Mutating an antibody Fv against a Staphylococcus pettenkoferi AMP-binding enzyme

Target, possibly a single domain of the enzyme: MIGGRNVYPSEIEAQALTHPDISEVLVIGETHAQFGQVAVMLYVGERTLTYREFRHFMEDRCARYQIPSKLLRVAEMEYTASGKIARKRMALAYEEGRLKR

Starting Fv: VH: QVQLVQSGGGVVQPRRSLRLSCAASGFTFSSYWMHWVRQAPGKGLEWVAVISQNGGTTYYADSVKGRFTVSRDNSKNTLYLQMNSLRAEDTSVYYCARNQLIYVPGKGYSSWLDTWGQGTLVTVSS VL: QPVLTQPPSASGSPGQRVTISCSGSSSNIGSNFVNWYQQLPGTAPKLLIYSNNERPSGVPDRFSGSKSGTSASLAISGLQSEDEAVYYCAADDDSLDGAPVFGGGTKLTVL

Co-folded model of the target and the binder:
């Protein structure tokens, strides 16, 4: 739940992956004192995207409330044994300020 | 034609070592995660280990952790399993297998073992 | 010990429909896709069903899979003698960092 609406991270991730400068993406929740959960997008890519250019890209692909409110470029993702991004470990590393940038 | 051809098995005594090989052809080997799965005589399948495309990520079943090492040489299209400190309970047919991963819209990521090698018997006995 | 529970055996006559059950938990079947593997006598396992209910090329449509809650089912209609094999269900298990877990296998006999 983000801002009182349902947001499904995998749907947002799929849309963001159509961006030519994004090679890997993970959308996680972060606790916000006023709005509950807000979406943060972690991504791997060749350059740092500005929030404005990312938001513009996403406006044609999903509803405004689905667009993550924060972006963070990371050097690499951690993976599970099935080759999926390790969502829990990445979220914990983000919360603890331990992501490799 | 996608193919995995295995070698390196045999009969060994306990606490000795053995290295298994799995040669890949018919696909871009360096683009796939690869697994080892074993099957004790008359028993079911047991996952053993996995390695990422470039070898940077590995995972092991608790039963082999610290004793087995999965590796790959992408220039030779070959997957390896180094088995050290072998025990009688490691007696199995060992299979290599290729991991496939897709995104299924609305449902998430699906992963499976789409191609298997023919299997290599390792017998650990005194 | 297999993580997923399957009946150890099943049987049917040619032309009949049989089902093979697979029971897991919220950390595996409940959260992840189910795959099925067929192991003919003396051979390596072969992919039969992936992503709960998808058939790879070359697998006849008389094989079908389904999933509900923490359980999955493989159905084989129009049973044929060449279907005699051991069938394994599998899923990734979140409690094992996504590692695949298998059922114990069901030996199908065609009568």
């Amino acid at each position: 739940m983000i801002g009182g609406r349902n947001v499904y991270p995998s749907e947002i991730e799929a849309q963001a992956l159509t961006h030519p400068d994004i090679s890997e993406v993970l959308v996680i929740g972060e606790t916000h004192a006023q709005f509950g959960q807000v979406a943060v997008m972690l991504y791997v890519g060749e350059r740092t995207l500005t929030y404005r250019e990312f938001r513009h890209f996403m406006e044609d692909r999903c509803a405004r409330y689905q667009i993550p409110s924060k972006l963070l470029r990371v050097a690499e993702m951690e993976y599970t044994a099935s080759g999926k991004i390790a969502r829990k470990r990445m979220a914990l590393a983000y919360e603890e300020g331990r992501l490799k940038r | 034609q996608v193919q995995l051809v295995q070698s390196g098995g045999g009969v060994v005594q306990p606490r000795r070592s053995l290295r298994l090989s799995c040669a890949a052809s018919g696909f871009t080997f360096s683009s796939y995660w690869m697994h080892w799965v074993r099957q004790a005589p008359g028993k079911g399948l047991e996952w053993v280990a996995v390695i990422s495309q470039n070898g940077g990520t590995t995972y092991y079943a608790d039963s082999v952790k610290g004793r087995f090492t999965v590796s790959r040489d992408n220039s030779k299209n070959t997957l390896y399993l180094q088995m050290n400190s072998l025990r009688a309970e490691d007696t199995s047919v060992y299979y290599c297998a290729r991991n496939q991963l897709i995104y299924v819209p609305g449902k998430g990521y699906s992963s499976w073992l789409d191609t298997w090698g023919q299997g290599t018997l390792v017998t650990v006995s005194s | 010990q297999p993580v997923l529970t399957q009946p150890p055996s099943a049987s049917g006559s040619p032309g009949q429909r049989v089902t093979i059950s697979c029971s897991g938990s919220s950390s595996n079947i409940g959260s992840n896709f189910v795959n099925w593997y067929q192991q003919l006598p003396g051979t390596a396992p072969k992919l039969l069903i992936y992503s709960n209910n998808e058939r790879p090329s070359g697998v006849p449509d008389r094989f079908s899979g389904s999933k509900s809650g923490t359980s999955a089912s493989l159905a084989i209609s129009g049973l044929q003698s060449e279907d005699e094999a051991v069938y394994y269900c599998a899923a990734d298990d979140d409690s094992l960092d996504g590692a695949p877990v298998f059922g114990g296998g069901t030996k199908l006999t065609v009568l």

The site centred on the target loop Y79, T80, A81, S82, G83, K84, together with helix residue R89 and a patch around Y8, S10 and E11. Binder residues are prefixed H: (heavy) or L: (light), and unprefixed residues belong to the target. Numbering is sequential along each chain and follows no antibody scheme.

At the start, H:W33, H:V50 and H:Y59 gathered around A81, H:S111 hydrogen-bonded to the S82 backbone, and H:Y103 rested on S10. L:D92 formed a salt bridge with K84, and L:D97 formed one with R89. All structures and effects here came from computer prediction rather than experiment. Each variant was built on, and compared with, the best design so far, called the parent.

1. Carrying H:Y59R/H:S111Y, the binder was predicted to attach far less firmly. No reliable pose emerged, so the new contacts were unknown. In CDR-H2, H:Y59 had lain against Y79, T80 and A81 and hydrogen-bonded to the Y79 backbone and R89. Arginine there may have been repelled by R89, though the CDR-H3 mutation also removed a hydroxyl that had bonded to S82. The starting Fv remained the parent.

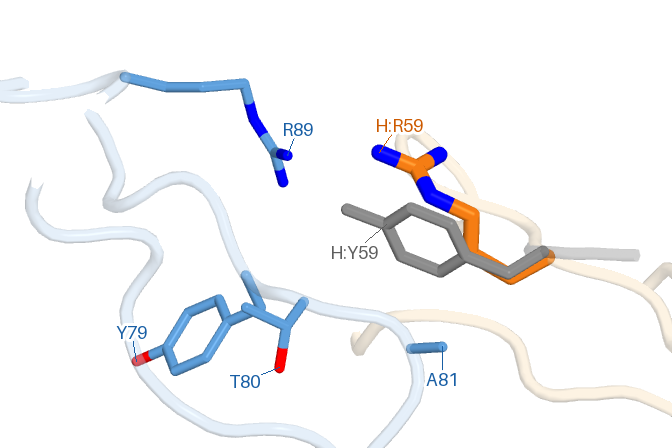
H:Y59R beside Y79, T80, A81 and R89, with the old side chain gray, the new one orange and target residues blue. Only one of the repeated predictions is pictured each time, with dashes for its possible hydrogen bonds; the text counts only contacts that most of the models share.

2. The H:Y59M/H:L101V variant's predicted engagement with the target faded sharply, again without a dependable pose. Methionine has neither tyrosine's flat ring nor its hydroxyl, and valine shortened a CDR-H3 side chain that had only grazed S82, G83 and K84. Either change could have been responsible, and both were dropped.

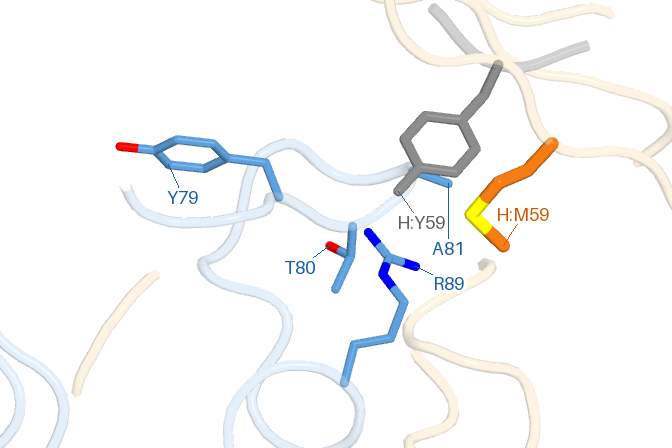
H:Y59M with target Y79, T80, A81 and R89.

3. Incorporating H:L101Y/L:G98E greatly reduced predicted affinity. The complex could not be modelled with confidence. Both original residues had lightly touched the target loop, H:L101 along S82 to K84 and L:G98, in CDR-L3, along T80 to S82. Larger side chains may have crowded it, so light contact need not have meant spare room. The parent stayed.

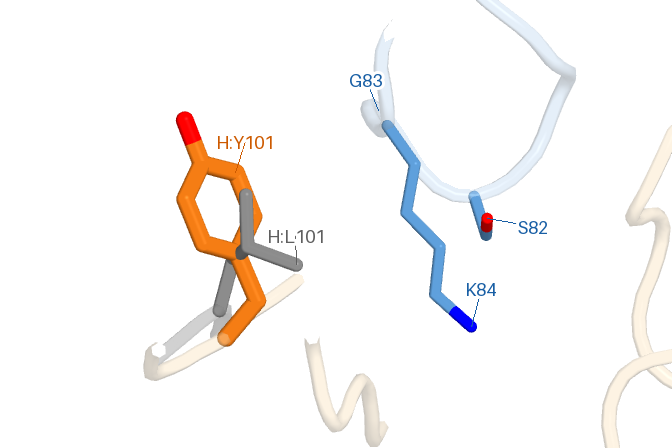
H:L101Y, overlaid on the parent's pose, with S82, G83 and K84.

4. For H:G106R/L:D92E, the computed effect was favorable for binding. In CDR-L3, glutamate kept the salt bridge to K84, packed against S82 and K84, and added a hydrogen bond to S82, plausibly through its extra methylene of reach. In CDR-H3, H:R106 brushed Y8 where glycine had made no steady contact. L:N32 lost its hydrogen bond to K84. The pair shared the credit, and this variant became the parent.

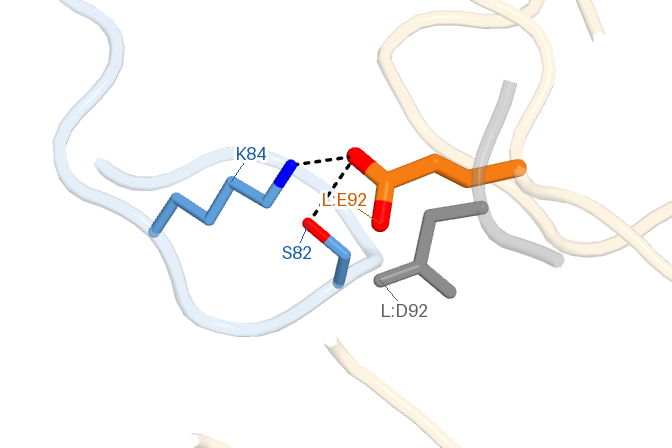
L:D92E with target S82 and K84.

5. Following L:E92D/L:A99Y, the modelled complex was far less stable. Aspartate still bonded to S82 and K84 but no longer packed against them. L:N32 regained its bond to K84, while H:Y109 lost a backbone hydrogen bond to that lysine. L:Y99 only skimmed A81, as alanine had, so the ring added bulk to CDR-L3 without adding contact. Neither mutation was kept.

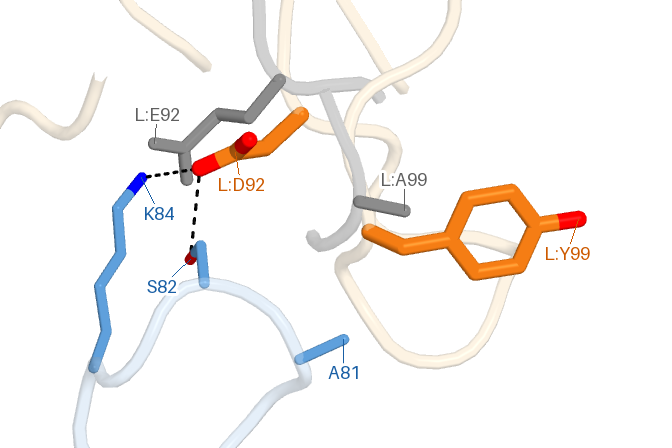
L:E92D and L:A99Y with A81, S82 and K84.

6. The predicted interface after L:D97E/L:A99N was less stable. L:E97 preserved both the backbone-to-backbone hydrogen bond with A81 and the salt bridge with R89, and L:N99 still just grazed A81. The contacts did not explain the loss, and the parent was retained.

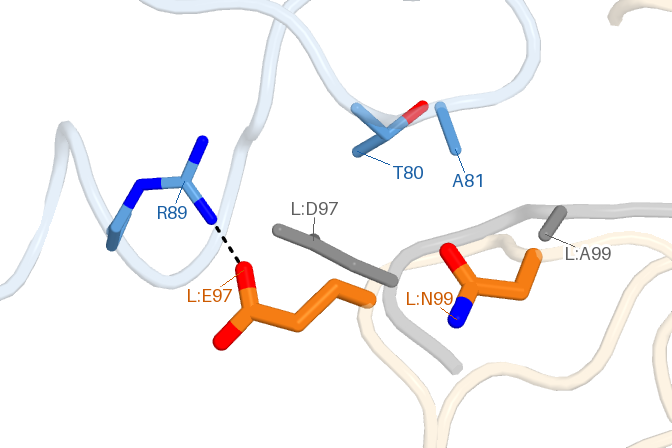
L:D97E and L:A99N with T80, A81 and R89.

7. Carrying H:L101D/H:Y103H, the binder was expected to attach much less firmly. Histidine stayed against S10 and gained a hydrogen bond to it. However, H:L101 had packed on K84 in this parent, and aspartate made no steady contact despite its complementary charge. H:N99 and H:S111 both lost hydrogen bonds to the S82 backbone, and H:W33 left T80. The leucine may have been bracing the surrounding contacts. The variant was discarded.

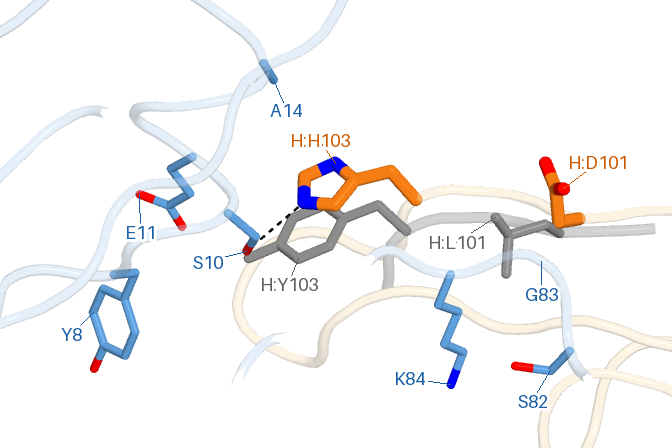
H:Y103H and H:L101D with Y8, S10, E11, A14 and the S82 to K84 stretch.

8. The H:T57S/H:Y109D variant's engagement fell steeply in the prediction, and the pose shifted. In CDR-H2, serine gave up threonine's faint contact with Y79. In CDR-H3, H:D109 retained the backbone hydrogen bond and packing with K84, but H:Y59 lost its bond to R89 and H:W33 lost T80. One possible cause was placing an acid near target E13. The parent was unchanged.

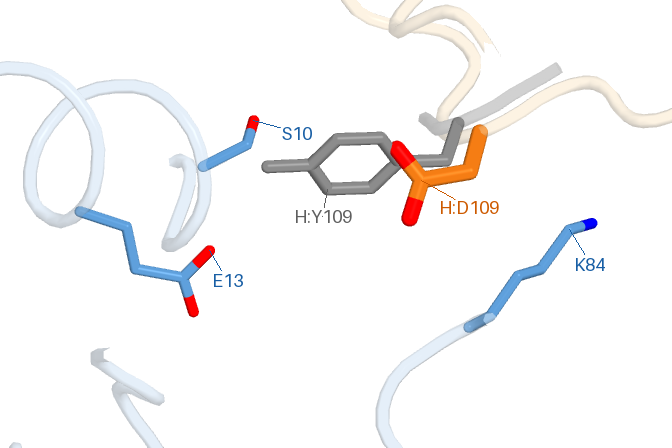
H:Y109D with target S10, E13 and K84.

9. Incorporating H:H35Y/H:V50R cut predicted affinity severely and left no trustworthy pose. H:V50 had packed on A81, with H:H35 of CDR-H1 just reaching the same residue. The space around that small methyl group probably could not take two larger side chains, one of them charged. Both mutations were rejected.

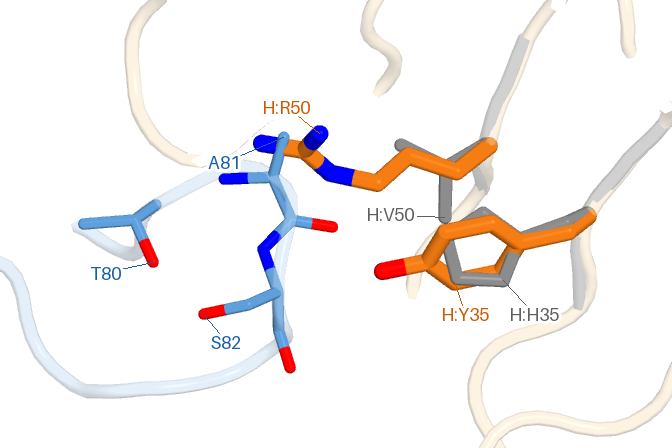
H:V50R and H:H35Y, overlaid on the parent's pose, with T80, A81 and S82.

10. H:T57I/H:S111W came out as favorable for predicted binding. Isoleucine turned a glancing contact with Y79 into real packing, as suits a nonpolar side chain beside an aromatic residue. Tryptophan traded serine's hydrogen bond to the S82 backbone for packing on S82. H:L101 also settled onto G83, while H:W33 lost T80. Evidently position H:111 could hold a large ring, which cast more suspicion on H:Y59R in variant 1. Both mutations were carried into the new parent.

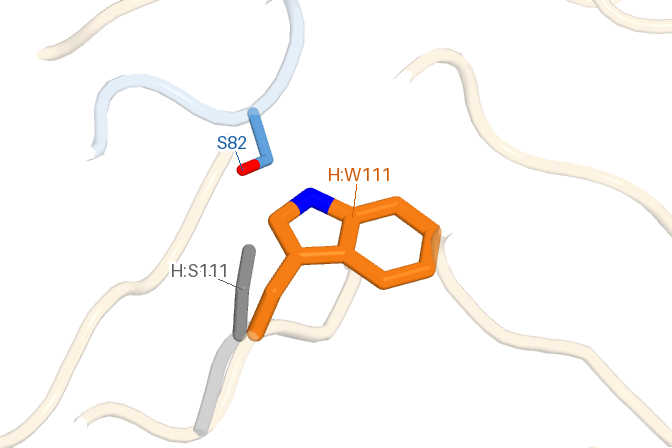
H:S111W with target S82.

11. Following H:R106G/L:E92D, the modelled complex was about equally stable. Glycine lost the light touch on Y8 but still grazed E11. Aspartate kept the K84 salt bridge and both S82 contacts, giving up only the packing on K84, and L:G98 gained a backbone hydrogen bond with S82. Undoing variant 4 thus cost little in this background, hinting that L:A99Y had been the larger problem in variant 5. The parent kept H:R106 and L:E92.

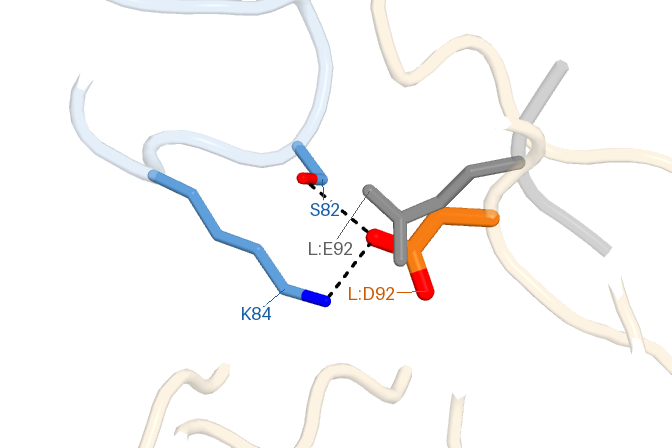
L:E92D with target S82 and K84.

12. The interface after H:L101V/L:E92K was predicted to be far less stable, and no convincing pose was found. Lysine replaced the acidic partner of K84 with a like charge, which plausibly repelled it. Valine also shortened the side chain that had covered G83 and K84. Their effects could not be separated, and neither went forward.

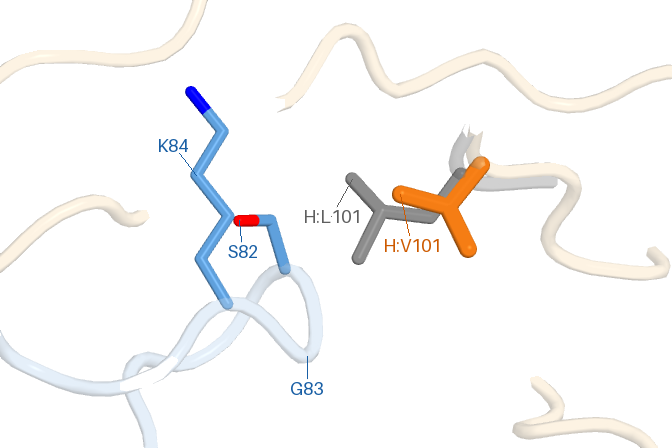
H:L101V, overlaid on the parent's pose, with S82, G83 and K84.

13. Carrying H:Y103P/H:W112F, the binder was predicted to attach more firmly. Proline gave up tyrosine's packing on S10, and position H:112 had no steady target contact before or after. The gain in contact lay elsewhere, with H:R106 now packing on E11. The mutations may have reshaped or stiffened CDR-H3, since proline restricts the backbone, but direct contacts did not account for the result. This variant became the parent.

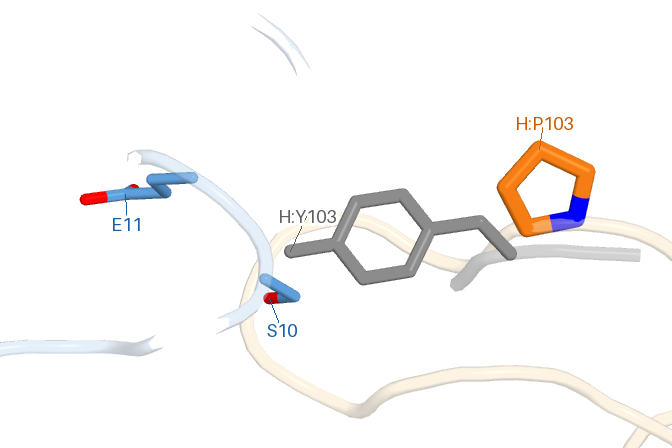
H:Y103P with target S10 and E11.

14. The H:H35D/L:D97Y variant's computed engagement weakened. L:Y97 kept the backbone bond with A81, hydrogen-bonded to E78 and R89, and packed on T80, A86 and R89, but the salt bridge was gone. H:D35 lost touch with A81. Elsewhere, new contacts formed with Y79, E13 and K84, while H:W33 lost A81, H:Y59 lost R89 and H:N99 lost S82. The additions apparently did not repay the disruption of the central contacts, so the parent stood.

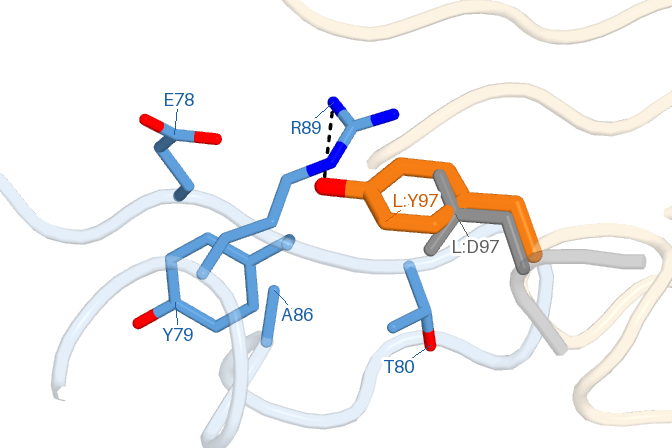
L:D97Y with E78, Y79, T80, A86 and R89.

15. Incorporating H:N99F/H:L101R lowered predicted affinity by a wide margin. Phenylalanine packed on S82 but could not replace asparagine's hydrogen bond to its backbone. Arginine bonded to the G83 backbone in place of leucine's packing on G83 and K84, and H:Y109 lost both its contacts with K84. A positive charge beside that lysine may have unsettled this part of CDR-H3. The pair was dropped.

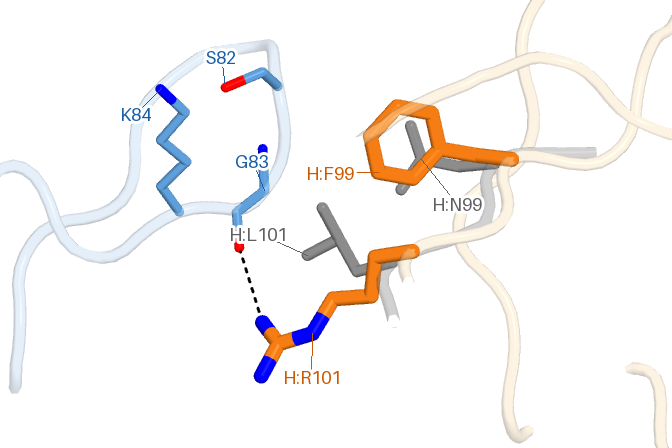
H:L101R and H:N99F with S82, G83 and K84.

16. For H:Y59A/L:G98A, the predicted effect was unfavorable for binding. H:A59 barely reached A81, losing the packing on T80 and A81 and the hydrogen bonds to Y79 and R89. H:W33 also came off A81. L:A98 and L:D97 both picked up packing on T80, which seemingly did not make up for the missing tyrosine. The parent remained in place.

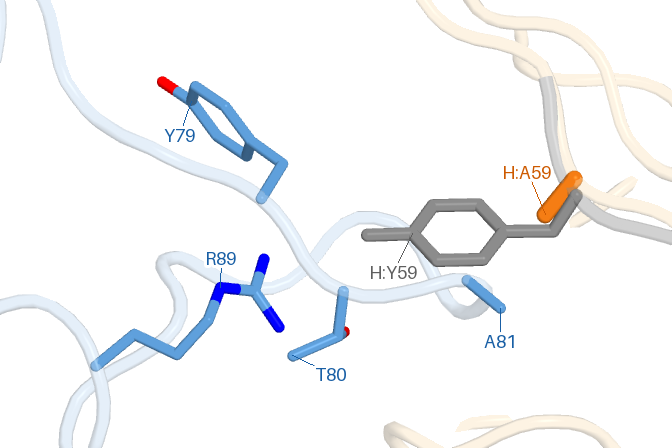
H:Y59A with target Y79, T80, A81 and R89.

17. Following H:V50I/H:Y109K, the complex was computed to be about as stable as before. Isoleucine extended valine's packing from A81 to S82. Lysine lost tyrosine's packing on K84 but kept the backbone hydrogen bond, which needs no particular side chain. H:Y59 gained packing on Y79 and L:D97 on T80, while H:W33 lost A81. These exchanges appeared to balance, and the parent was kept.

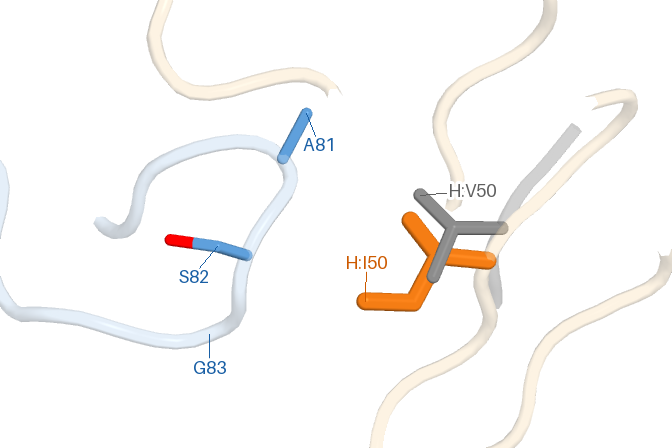
H:V50I with target A81, S82 and G83.

The best design overall was variant 13, carrying H:T57I/H:Y103P/H:G106R/H:S111W/H:W112F/L:D92E. It was predicted to bind far better than the starting Fv, with a confidently modelled interface. In that model, H:R106 packed on Y8 and E11, formed a salt bridge with E11 and hydrogen-bonded to S10 through its backbone.

Final Fv: VH: QVQLVQSGGGVVQPRRSLRLSCAASGFTFSSYWMHWVRQAPGKGLEWVAVISQNGGITYYADSVKGRFTVSRDNSKNTLYLQMNSLRAEDTSVYYCARNQLIPVPRKGYSWFLDTWGQGTLVTVSS VL: QPVLTQPPSASGSPGQRVTISCSGSSSNIGSNFVNWYQQLPGTAPKLLIYSNNERPSGVPDRFSGSKSGTSASLAISGLQSEDEAVYYCAAEDDSLDGAPVFGGGTKLTVL

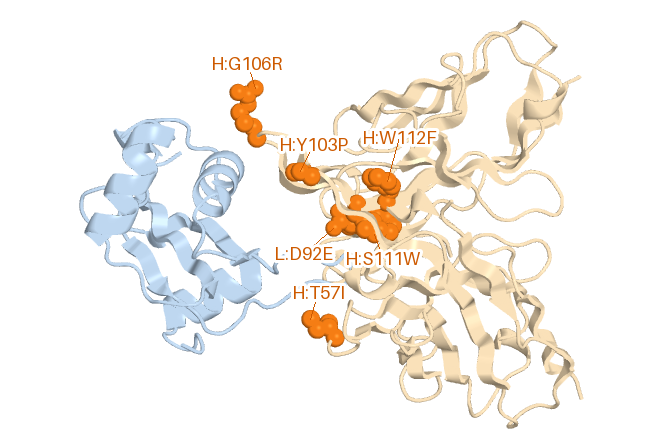
The whole final complex, with the target pale blue, the binder pale orange and side chains that differ from the start as orange spheres.

Because mutations came in pairs, preferences at single positions remain inferences. The predictions favored enclosing the Y79 to K84 loop with aromatic and aliphatic side chains: H:W33 over Y79, A81 and G83, isoleucine at H:57 on Y79, valine or isoleucine at H:50 on A81, tryptophan at H:111 on S82, and leucine at H:101 over G83 and K84. They also favored tyrosine at H:59, bridging Y79 and R89, and asparagine at H:99, bonding to the S82 backbone. Every variant that replaced H:Y59 or H:L101 fared worse.

For the target's two basic residues, the predictions favored acidic partners: glutamate or aspartate at L:92 for K84, and aspartate at L:97 for R89. Backbone hydrogen bonds from L:97 to A81 and from H:109 to K84 completed the hold on the loop. At the edge, proline at H:103 with phenylalanine at H:112 was favored, alongside an arginine at H:106 that reached E11.

The predictions argued against positive charge at H:59, H:101 or L:92, an acid at H:101 or H:109, and bulky or charged replacements near A81 at H:35, H:50, L:98 and L:99. They favored added packing around the loop as long as both salt bridges to K84 and R89 and the H:Y59 contacts survived.